# Binder variants against a Streptosporangiales NADP oxidoreductase

The target is an NADP oxidoreductase from Streptosporangiales.

Target sequence: MKAFNTVFGHMLAQGNPLDVLIAGDDAEAKATVSAFIKSLGLRPMDTGPLGMARWLEGTGLMMIGLGRYGAGSFNFTLGVSTSA

Starting binder: QSQSEAREVLANAIYSKKGKEEGLLKLAIQYRDLFEPSATVVLEDETDDPDDPQYKVTVTFSDGAVAIFRTLKGFGVKLTYINKNGKVSVFVFN

In silico complex, binder last:
């Protein structure tokens, strides 16, 4: 089982709410990693089975593109916004 | 431990030039304390390039499971969890 996050390291120290995307086939391992992520003050967001891991890697590449173009800096995070 | 302090520990383990060793150790201790405070913790220096220090912290649990925290070259932390049956799970903070 593998999991990846999509947060630039320098943003972790900033204190803003941060979503960490995870993927994996092993529910127990995901639960354990999620508990650890929560203990760090971050929000784990489960994207489903391990096949999603390549898309988490692709999201990291998109964040690099956003840093160079759309956002114009690497001082940003990607997060999930939900409507009530 | 406050959420701000916990995030600083993680950021230092991932990114800090000065605090990489201490940050990785504190991160691994936080993991140990969450699940089994009496688990053993061992720090090892894995540096091969003196301009890019690298460290490994191993947490060994009473049931034989192991959590291994490694710095990555440049930046990042890899967590490798090996359960008591040898099943491997990997998580990367970068």
């Amino acid at each position: 089982m593998k999991a990846f996050n999509t947060v630039f390291g320098h943003m972790l120290a900033q204190g803003n709410p941060l979503d960490v995307l995870i993927a994996g086939d092993d529910a127990e391992a995901k639960a354990t990693v999620s508990a650890f992520i929560k203990s760090l003050g971050l929000r784990p967001m489960d994207t489903g089975p391990l096949g999603m891991a390549r898309w988490l890697e692709g999201t990291g590449l998109m964040m690099i593109g956003l840093g160079r173009y759309g956002a114009g800096s690497f001082n940003f995070t990607l997060g999930v916004s939900t409507s009530a | 431990q406050s959420q701000s302090e916990a995030r600083e520990v993680l950021a230092n383990a991932i990114y800090s030039k000065k605090g990489k060793e201490e940050g990785l150790l504190k991160l691994a201790i936080q993991y140990r304390d969450l699940f089994e405070p009496s688990a053993t913790v061992v720090l090892e220096d894995e540096t091969d390039d003196p301009d890019d220090p690298q460290y490994k912290v191993t947490v060994t649990f009473s049931d034989g499971a192991v959590a291994i925290f490694r710095t990555l070259k440049g930046f990042g932390v890899k967590l490798t969890y090996i359960n008591k049956n040898g099943k491997v799970s990997v998580f990367v903070f970068n």

All structures and binding effects here are computed predictions, not measurements.

## Variant 1

Is it bad news for binding if the binder has isoleucine in place of Phe35 and tyrosine in place of Lys87?

Yes, predicted binding is weaker than for the starting design, which remains the reference, the best design so far. There, Phe35 rests on target Thr32 and Lys87 forms a salt bridge with target Asp26. The variant has no reliable pose; losing either the ring or the charge could be responsible.

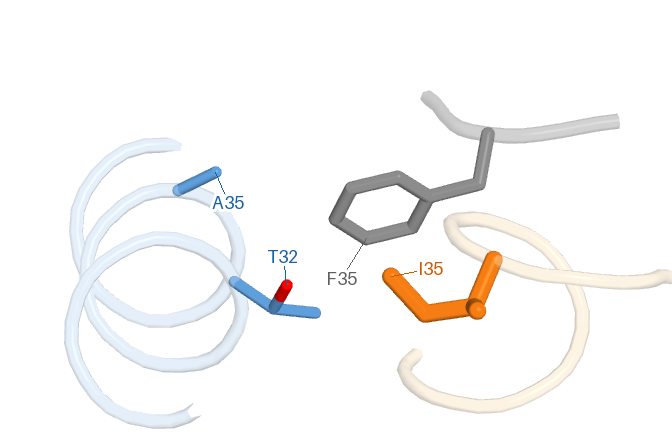
Isoleucine in place of Phe35 near target Thr32 and Ala35, with the old side chain gray, the new one orange and target residues blue. Only one of the repeated predictions is pictured each time, with dashes for its possible hydrogen bonds; the description keeps to bonds found in a majority of the models.

## Variant 2

In which direction do serine in place of Leu34 and tyrosine in place of Phe91 push binding?

Downward, by prediction. In the reference, Leu34 meets target Ala35, Phe36 and Ser39, while Phe91 meets target Ala3 and Val33. Both edits bring hydroxyls to largely nonpolar contacts, a plausible cost, though the variant cannot be placed with confidence.

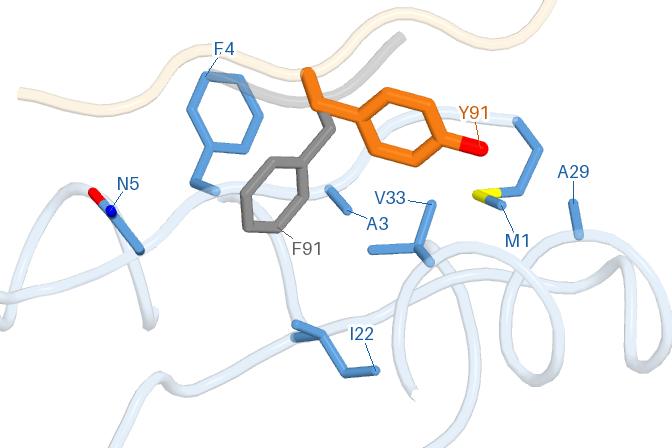
Tyrosine in place of Phe91, overlaid on the earlier pose near target Ala3 and Val33.

## Variant 3

If I introduce alanine in place of Ser89 and glycine in place of Phe93, does binding go down?

No, predicted binding rises sharply, and this becomes the reference. The binder shifts: Ser89 lay against target Met1, whereas Ala89 nestles against Ala29, Lys30 and Val33 on a target helix. Position 93, also on the binder's fifth strand, gives up target Phe36 and only grazes Asn5. A methyl group may suit that helix, or removing the ring may let the strand settle.

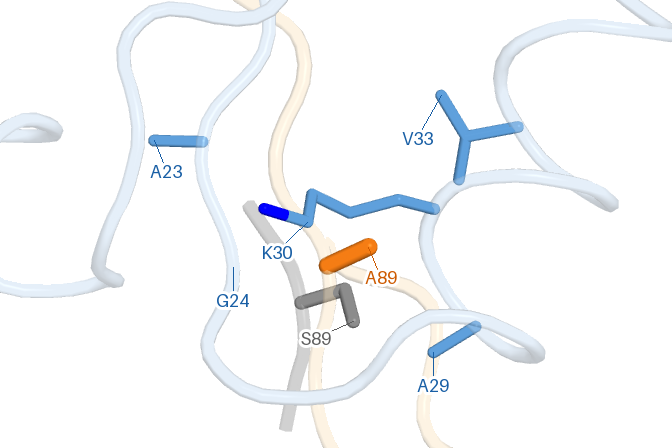
Alanine in place of Ser89 near target Ala29, Lys30 and Val33, with the old binder overlaid on the new pose.

## Variant 4

Are glutamine in place of Ala89 and leucine in place of Val92 bad news for binding?

Yes, very bad news in the prediction. Gln89 touches target Asp26 and Ala29, losing Lys30 and Val33. Position 92 trades target Leu56 and Glu57 for Val20, and binder Lys78 loses its salt bridge to target Glu57. The added bulk may unseat the strand.

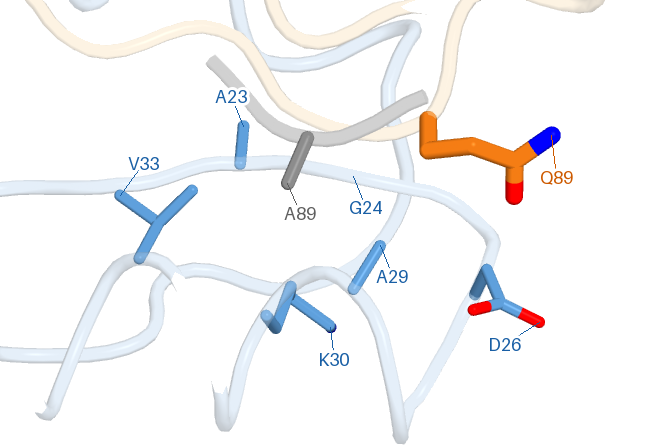
Glutamine in place of Ala89 near target Asp26, Ala29 and Val33.

## Variant 5

Which way does binding move with alanine in place of Arg7 and proline in place of Leu27?

Steeply downward, as modelled, and no dependable pose emerges. Alanine cannot reproduce Arg7's side-chain hydrogen bonding, and in the reference that arginine bonds to the target backbone at Leu12, Gly15, Asn16, Leu40 and Gly41. Proline may also distort the binder's second helix, where Leu27 contacts target Phe36.

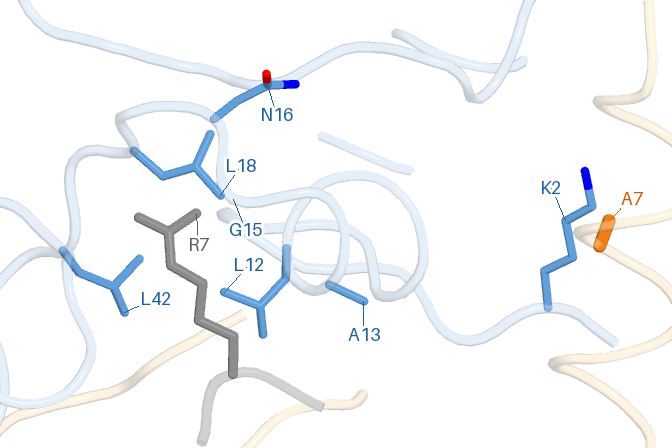
Alanine in place of Arg7, overlaid on the earlier pose near target Leu12, Gly15 and Asn16.

## Variant 6

If I put lysine in place of Tyr31 and arginine in place of Phe91, does binding drop?

Yes, a large drop is predicted. In the reference, Tyr31 leans on target Phe36, and Phe91 on target Val20 and Ile37. The variant finds no convincing pose, probably because burying charges against these hydrophobic residues is costly.

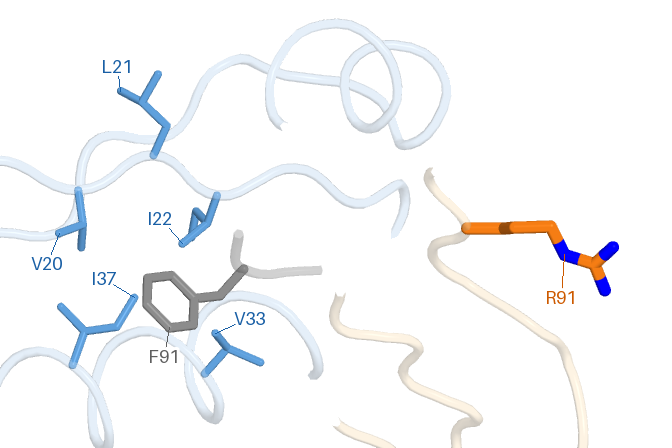
Arginine in place of Phe91, overlaid on the earlier pose near target Val20 and Ile37.

## Variant 7

Does binding suffer with tryptophan in place of Lys78 and leucine in place of Ala89?

Yes, computed binding suffers badly, and the pose is uncertain. Tryptophan cannot keep the salt bridge to target Glu57, and leucine may be too large to fit against target Ala29, Lys30 and Val33. Crowding would also fit the glutamine result in variant 4.

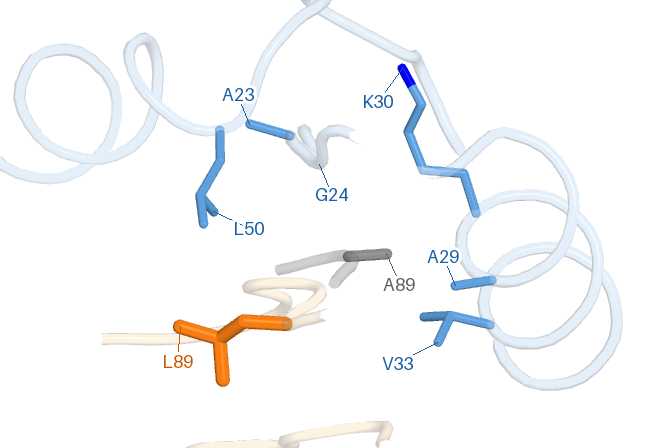
Leucine in place of Ala89 near target Ala29, Lys30 and Val33.

## Variant 8

In which direction do alanine in place of Phe91 and phenylalanine in place of Gly93 push binding?

Upward, by prediction, and both edits enter the reference. Phe91 pressed on target Val20 and Ile37, which Ala91 merely brushes. Phe93 now covers both, along with target Phe36 and Leu42. Binder Val92 gains a backbone hydrogen bond with target Leu21, and binder Phe75 and Asn94 reach target Met63. Taken with variant 3, this suggests that a ring suits position 93 when position 91 is small.

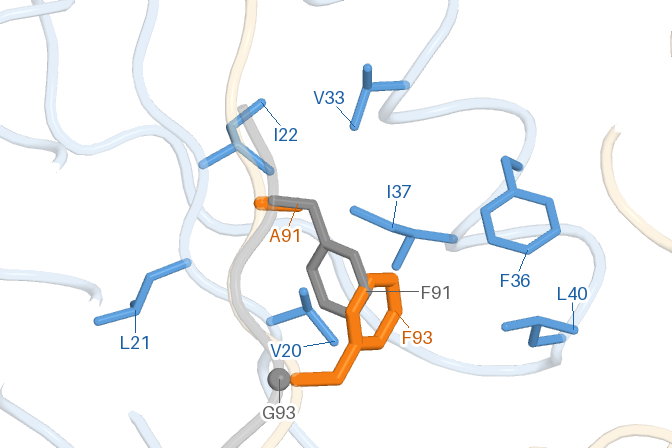
Alanine in place of Phe91 and phenylalanine in place of Gly93 near target Val20, Phe36 and Ile37.

## Variant 9

So if I introduce serine in place of Arg7 and leucine in place of Tyr31, does binding go down?

No, predicted binding holds steady, so the reference stays. Ser7 loses the hydrogen bonds to the backbone of target Leu12 and Gly41, while Leu31 keeps the contact with target Phe36. The arginine appears dispensable in this setting.

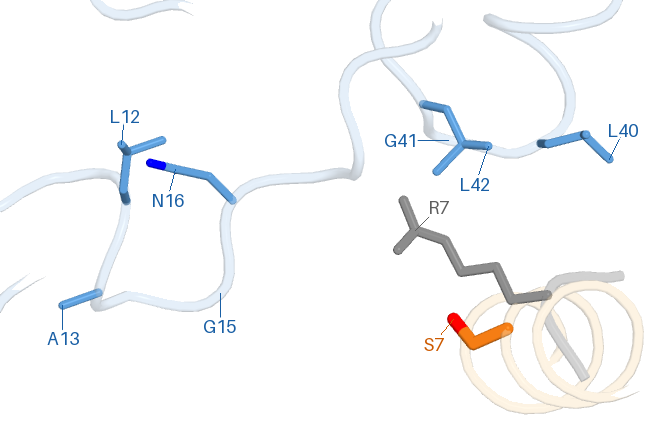
Serine in place of Arg7 near target Leu12 and Gly41.

## Variant 10

Are glutamine in place of Leu10 and glutamate in place of Lys78 bad news for binding?

Neither good nor bad, as computed. Position 10 only skims the target, at Leu42 before and His10 after. Glu78 replaces the salt bridge to target Glu57 with a meeting of like charges. The pose shifts and binder Leu72 reaches that target glutamate, which may compensate, or the bridge may simply matter little.

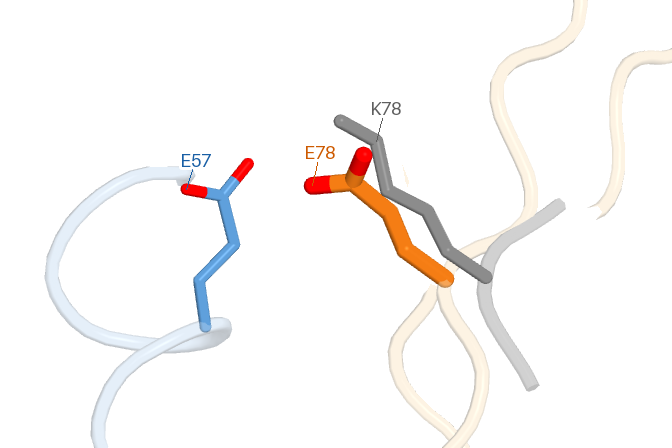
Glutamate in place of Lys78 beside target Glu57.

## Variant 11

Where do glutamate in place of Lys18 and tyrosine in place of Phe75 push binding?

Nowhere; the prediction stays put. Neither residue at 18 has a lasting target contact. In a binder loop, Tyr75 keeps target Gly60 and Ile64 but loses Met63, so either ring seems adequate.

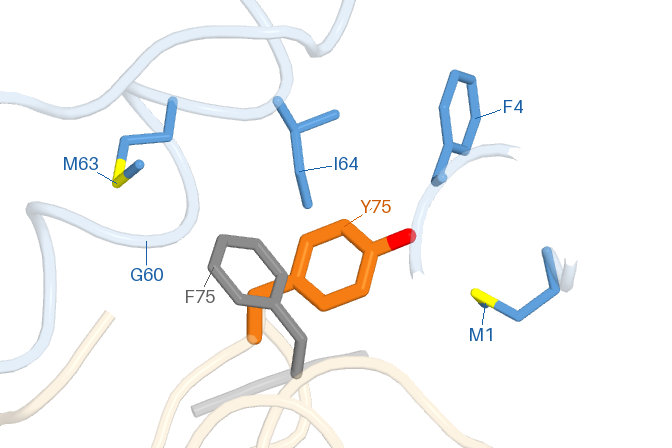
Tyrosine in place of Phe75 near target Gly60, Met63 and Ile64.

## Variant 12

If I use arginine in place of both Gln3 and Lys78, does binding fall?

No, it is expected to hold steady. Arg3 touches target Gly41 more lightly than glutamine does, and Arg78 preserves the positive charge and the salt bridge to target Glu57.

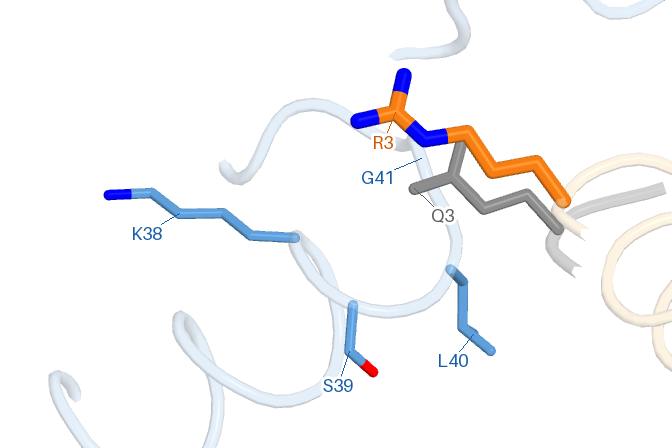
Arginine in place of Gln3 near target Leu40 and Gly41.

## Variant 13

Do phenylalanine in place of Tyr31 and arginine in place of Lys78 hurt binding?

No, they neither hurt nor help predicted binding. Phe31 still lies against target Phe36, suggesting that the tyrosine hydroxyl is unnecessary, and Arg78 again pairs with target Glu57.

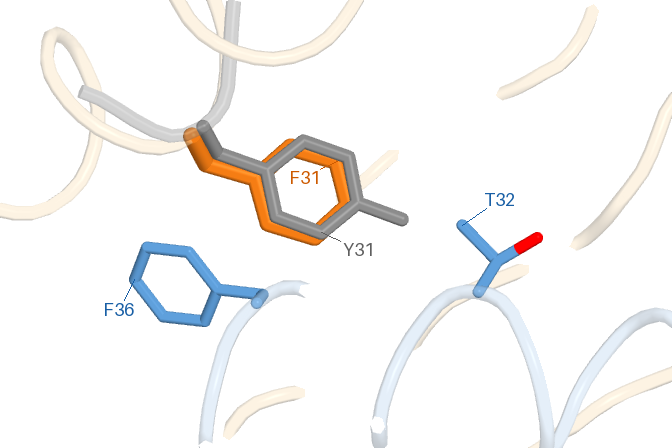
Phenylalanine in place of Tyr31 near target Thr32 and Phe36.

## Variant 14

Which way do glutamate in place of Lys18 and isoleucine in place of Val88 move binding?

Neither way, as modelled. Position 18 still lacks a stable target contact, and Ile88 meets target Leu50 as valine does. Its extra carbon apparently adds little.

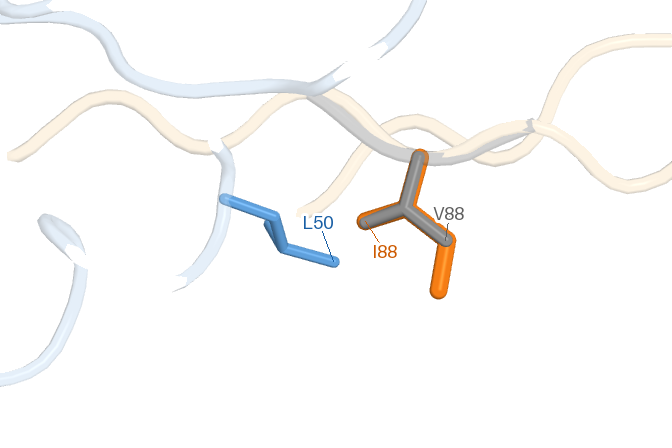
Isoleucine in place of Val88 beside target Leu50.

## Variant 15

If I introduce valine in place of Leu34 and glycine in place of Val92, does binding go down?

Yes, predicted binding drops. The shorter Val34 scarcely reaches target Phe36 and Ser39. Gly92 keeps the backbone hydrogen bond with target Leu21 but has no side chain to cover Leu56 and Glu57. Thinner packing at either site could explain the loss.

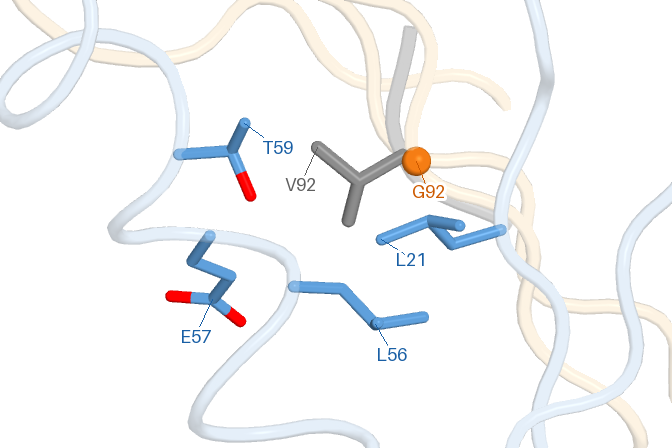
Glycine in place of Val92 near target Leu21, Leu56 and Glu57.

## Variant 16

Are tyrosine in place of Gln30 and methionine in place of Phe93 bad news for binding?

No, the prediction is about the same. Tyr30 firms up faint contacts with target Phe36 and Leu40 and hydrogen-bonds to Ser39. Met93 retains target Val20 and Phe36 but loses Ile37 and Leu42. The gain and loss may cancel.

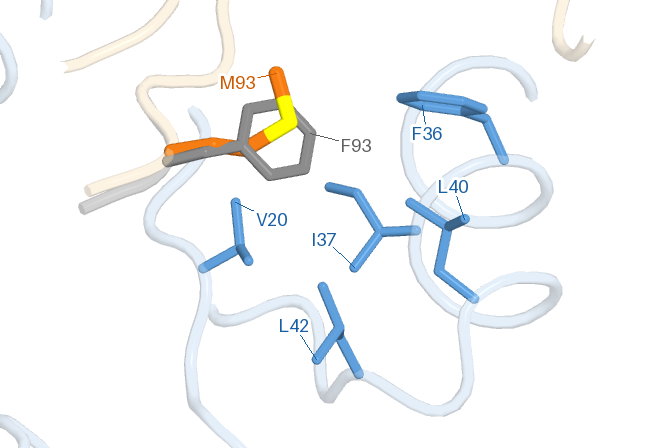
Methionine in place of Phe93 near target Val20, Phe36, Ile37 and Leu42.

## Variant 17

In which direction do valine in place of Tyr31 and histidine in place of Asn94 push binding?

Downward, as computed. Val31 touches target Phe36 and Leu40, but binder Leu27 and Leu34 lose their hold on that phenylalanine as binder Phe35 moves onto it. His94 stays on target Met63 without asparagine's hydrogen bond to target Thr59. The missing bond, or helix repacking around the β-branched valine, may be the cause.

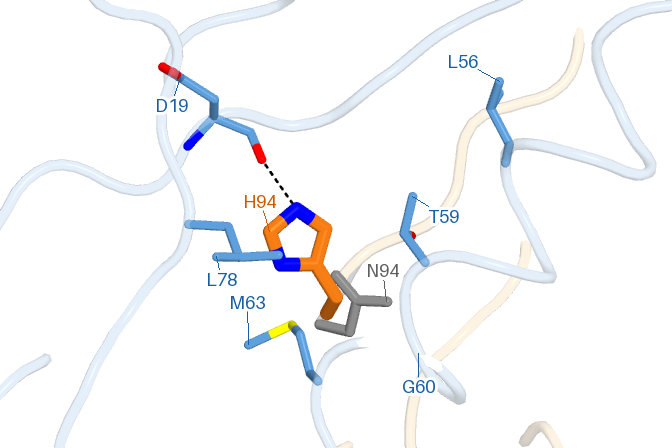
Histidine in place of Asn94 near target Thr59 and Met63.

## Variant 18

With phenylalanine in place of Tyr31 and tyrosine in place of Phe75, does binding fall?

No, predicted binding holds. Position 31 keeps target Phe36, and position 75 keeps target Gly60, Met63 and Ile64. Both sites seem indifferent to a ring hydroxyl.

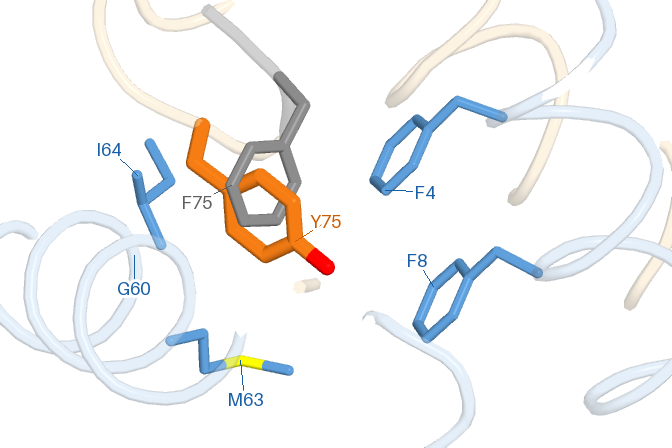
Tyrosine in place of Phe75 beside target Gly60, Met63 and Ile64.

## Variant 19

Is binding worse off with methionine in place of Tyr15 and asparagine in place of Gly74?

Neither worse nor better, by prediction. Met15 keeps target Phe4 but loses Phe8, while Asn74 grazes target Gly60, Leu61 and Ile64, where glycine has no lasting contact. These changes appear minor or offsetting.

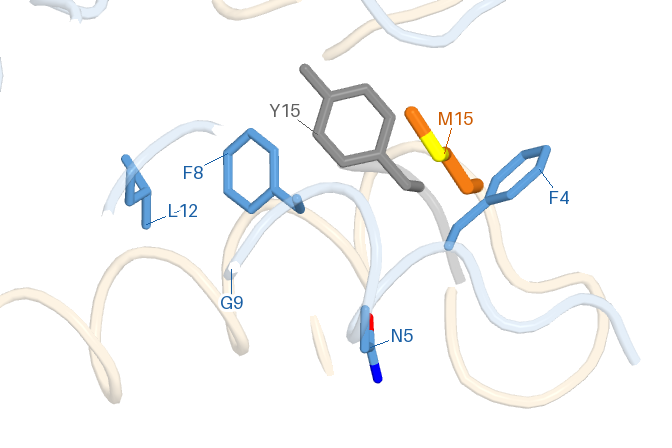
Methionine in place of Tyr15 near target Phe4 and Phe8.

## What this target wants

Variant 8 is the best design overall, with far better predicted binding than the start. Its net edits are alanine in place of both Ser89 and Phe91.

Its sequence: QSQSEAREVLANAIYSKKGKEEGLLKLAIQYRDLFEPSATVVLEDETDDPDDPQYKVTVTFSDGAVAIFRTLKGFGVKLTYINKNGKVAVAVFN

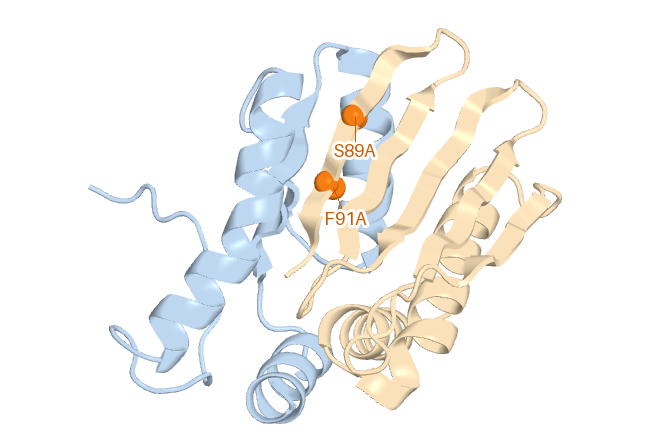
The whole final complex, with the target pale blue, the binder pale orange and side chains that differ from the start as orange spheres.

The predictions favor a binder whose fifth strand lies close to the target, with Val90 and Val92 making backbone hydrogen bonds to target Ala23 and Leu21. They favor small side chains at binder positions 89 and 91, valine at 92, and a large hydrophobic residue at 93 facing target Val20 and Phe36. Binder Asn94 adds a hydrogen bond to target Thr59.

They also favor hydrophobic cover for target Phe36 from binder Leu27, Leu34, Phe69, Leu79 and a tyrosine, phenylalanine or leucine at 31. Either ring at binder position 75 serves against target Gly60 and Ile64, while the charges at binder positions 7, 18 and 78 look negotiable.

Because edits come in pairs, individual blame is an inference. Still, the predictions argue against bulk at binder position 89, charge at 31 or 91, smaller side chains at 34 or 92, and proline within the second helix.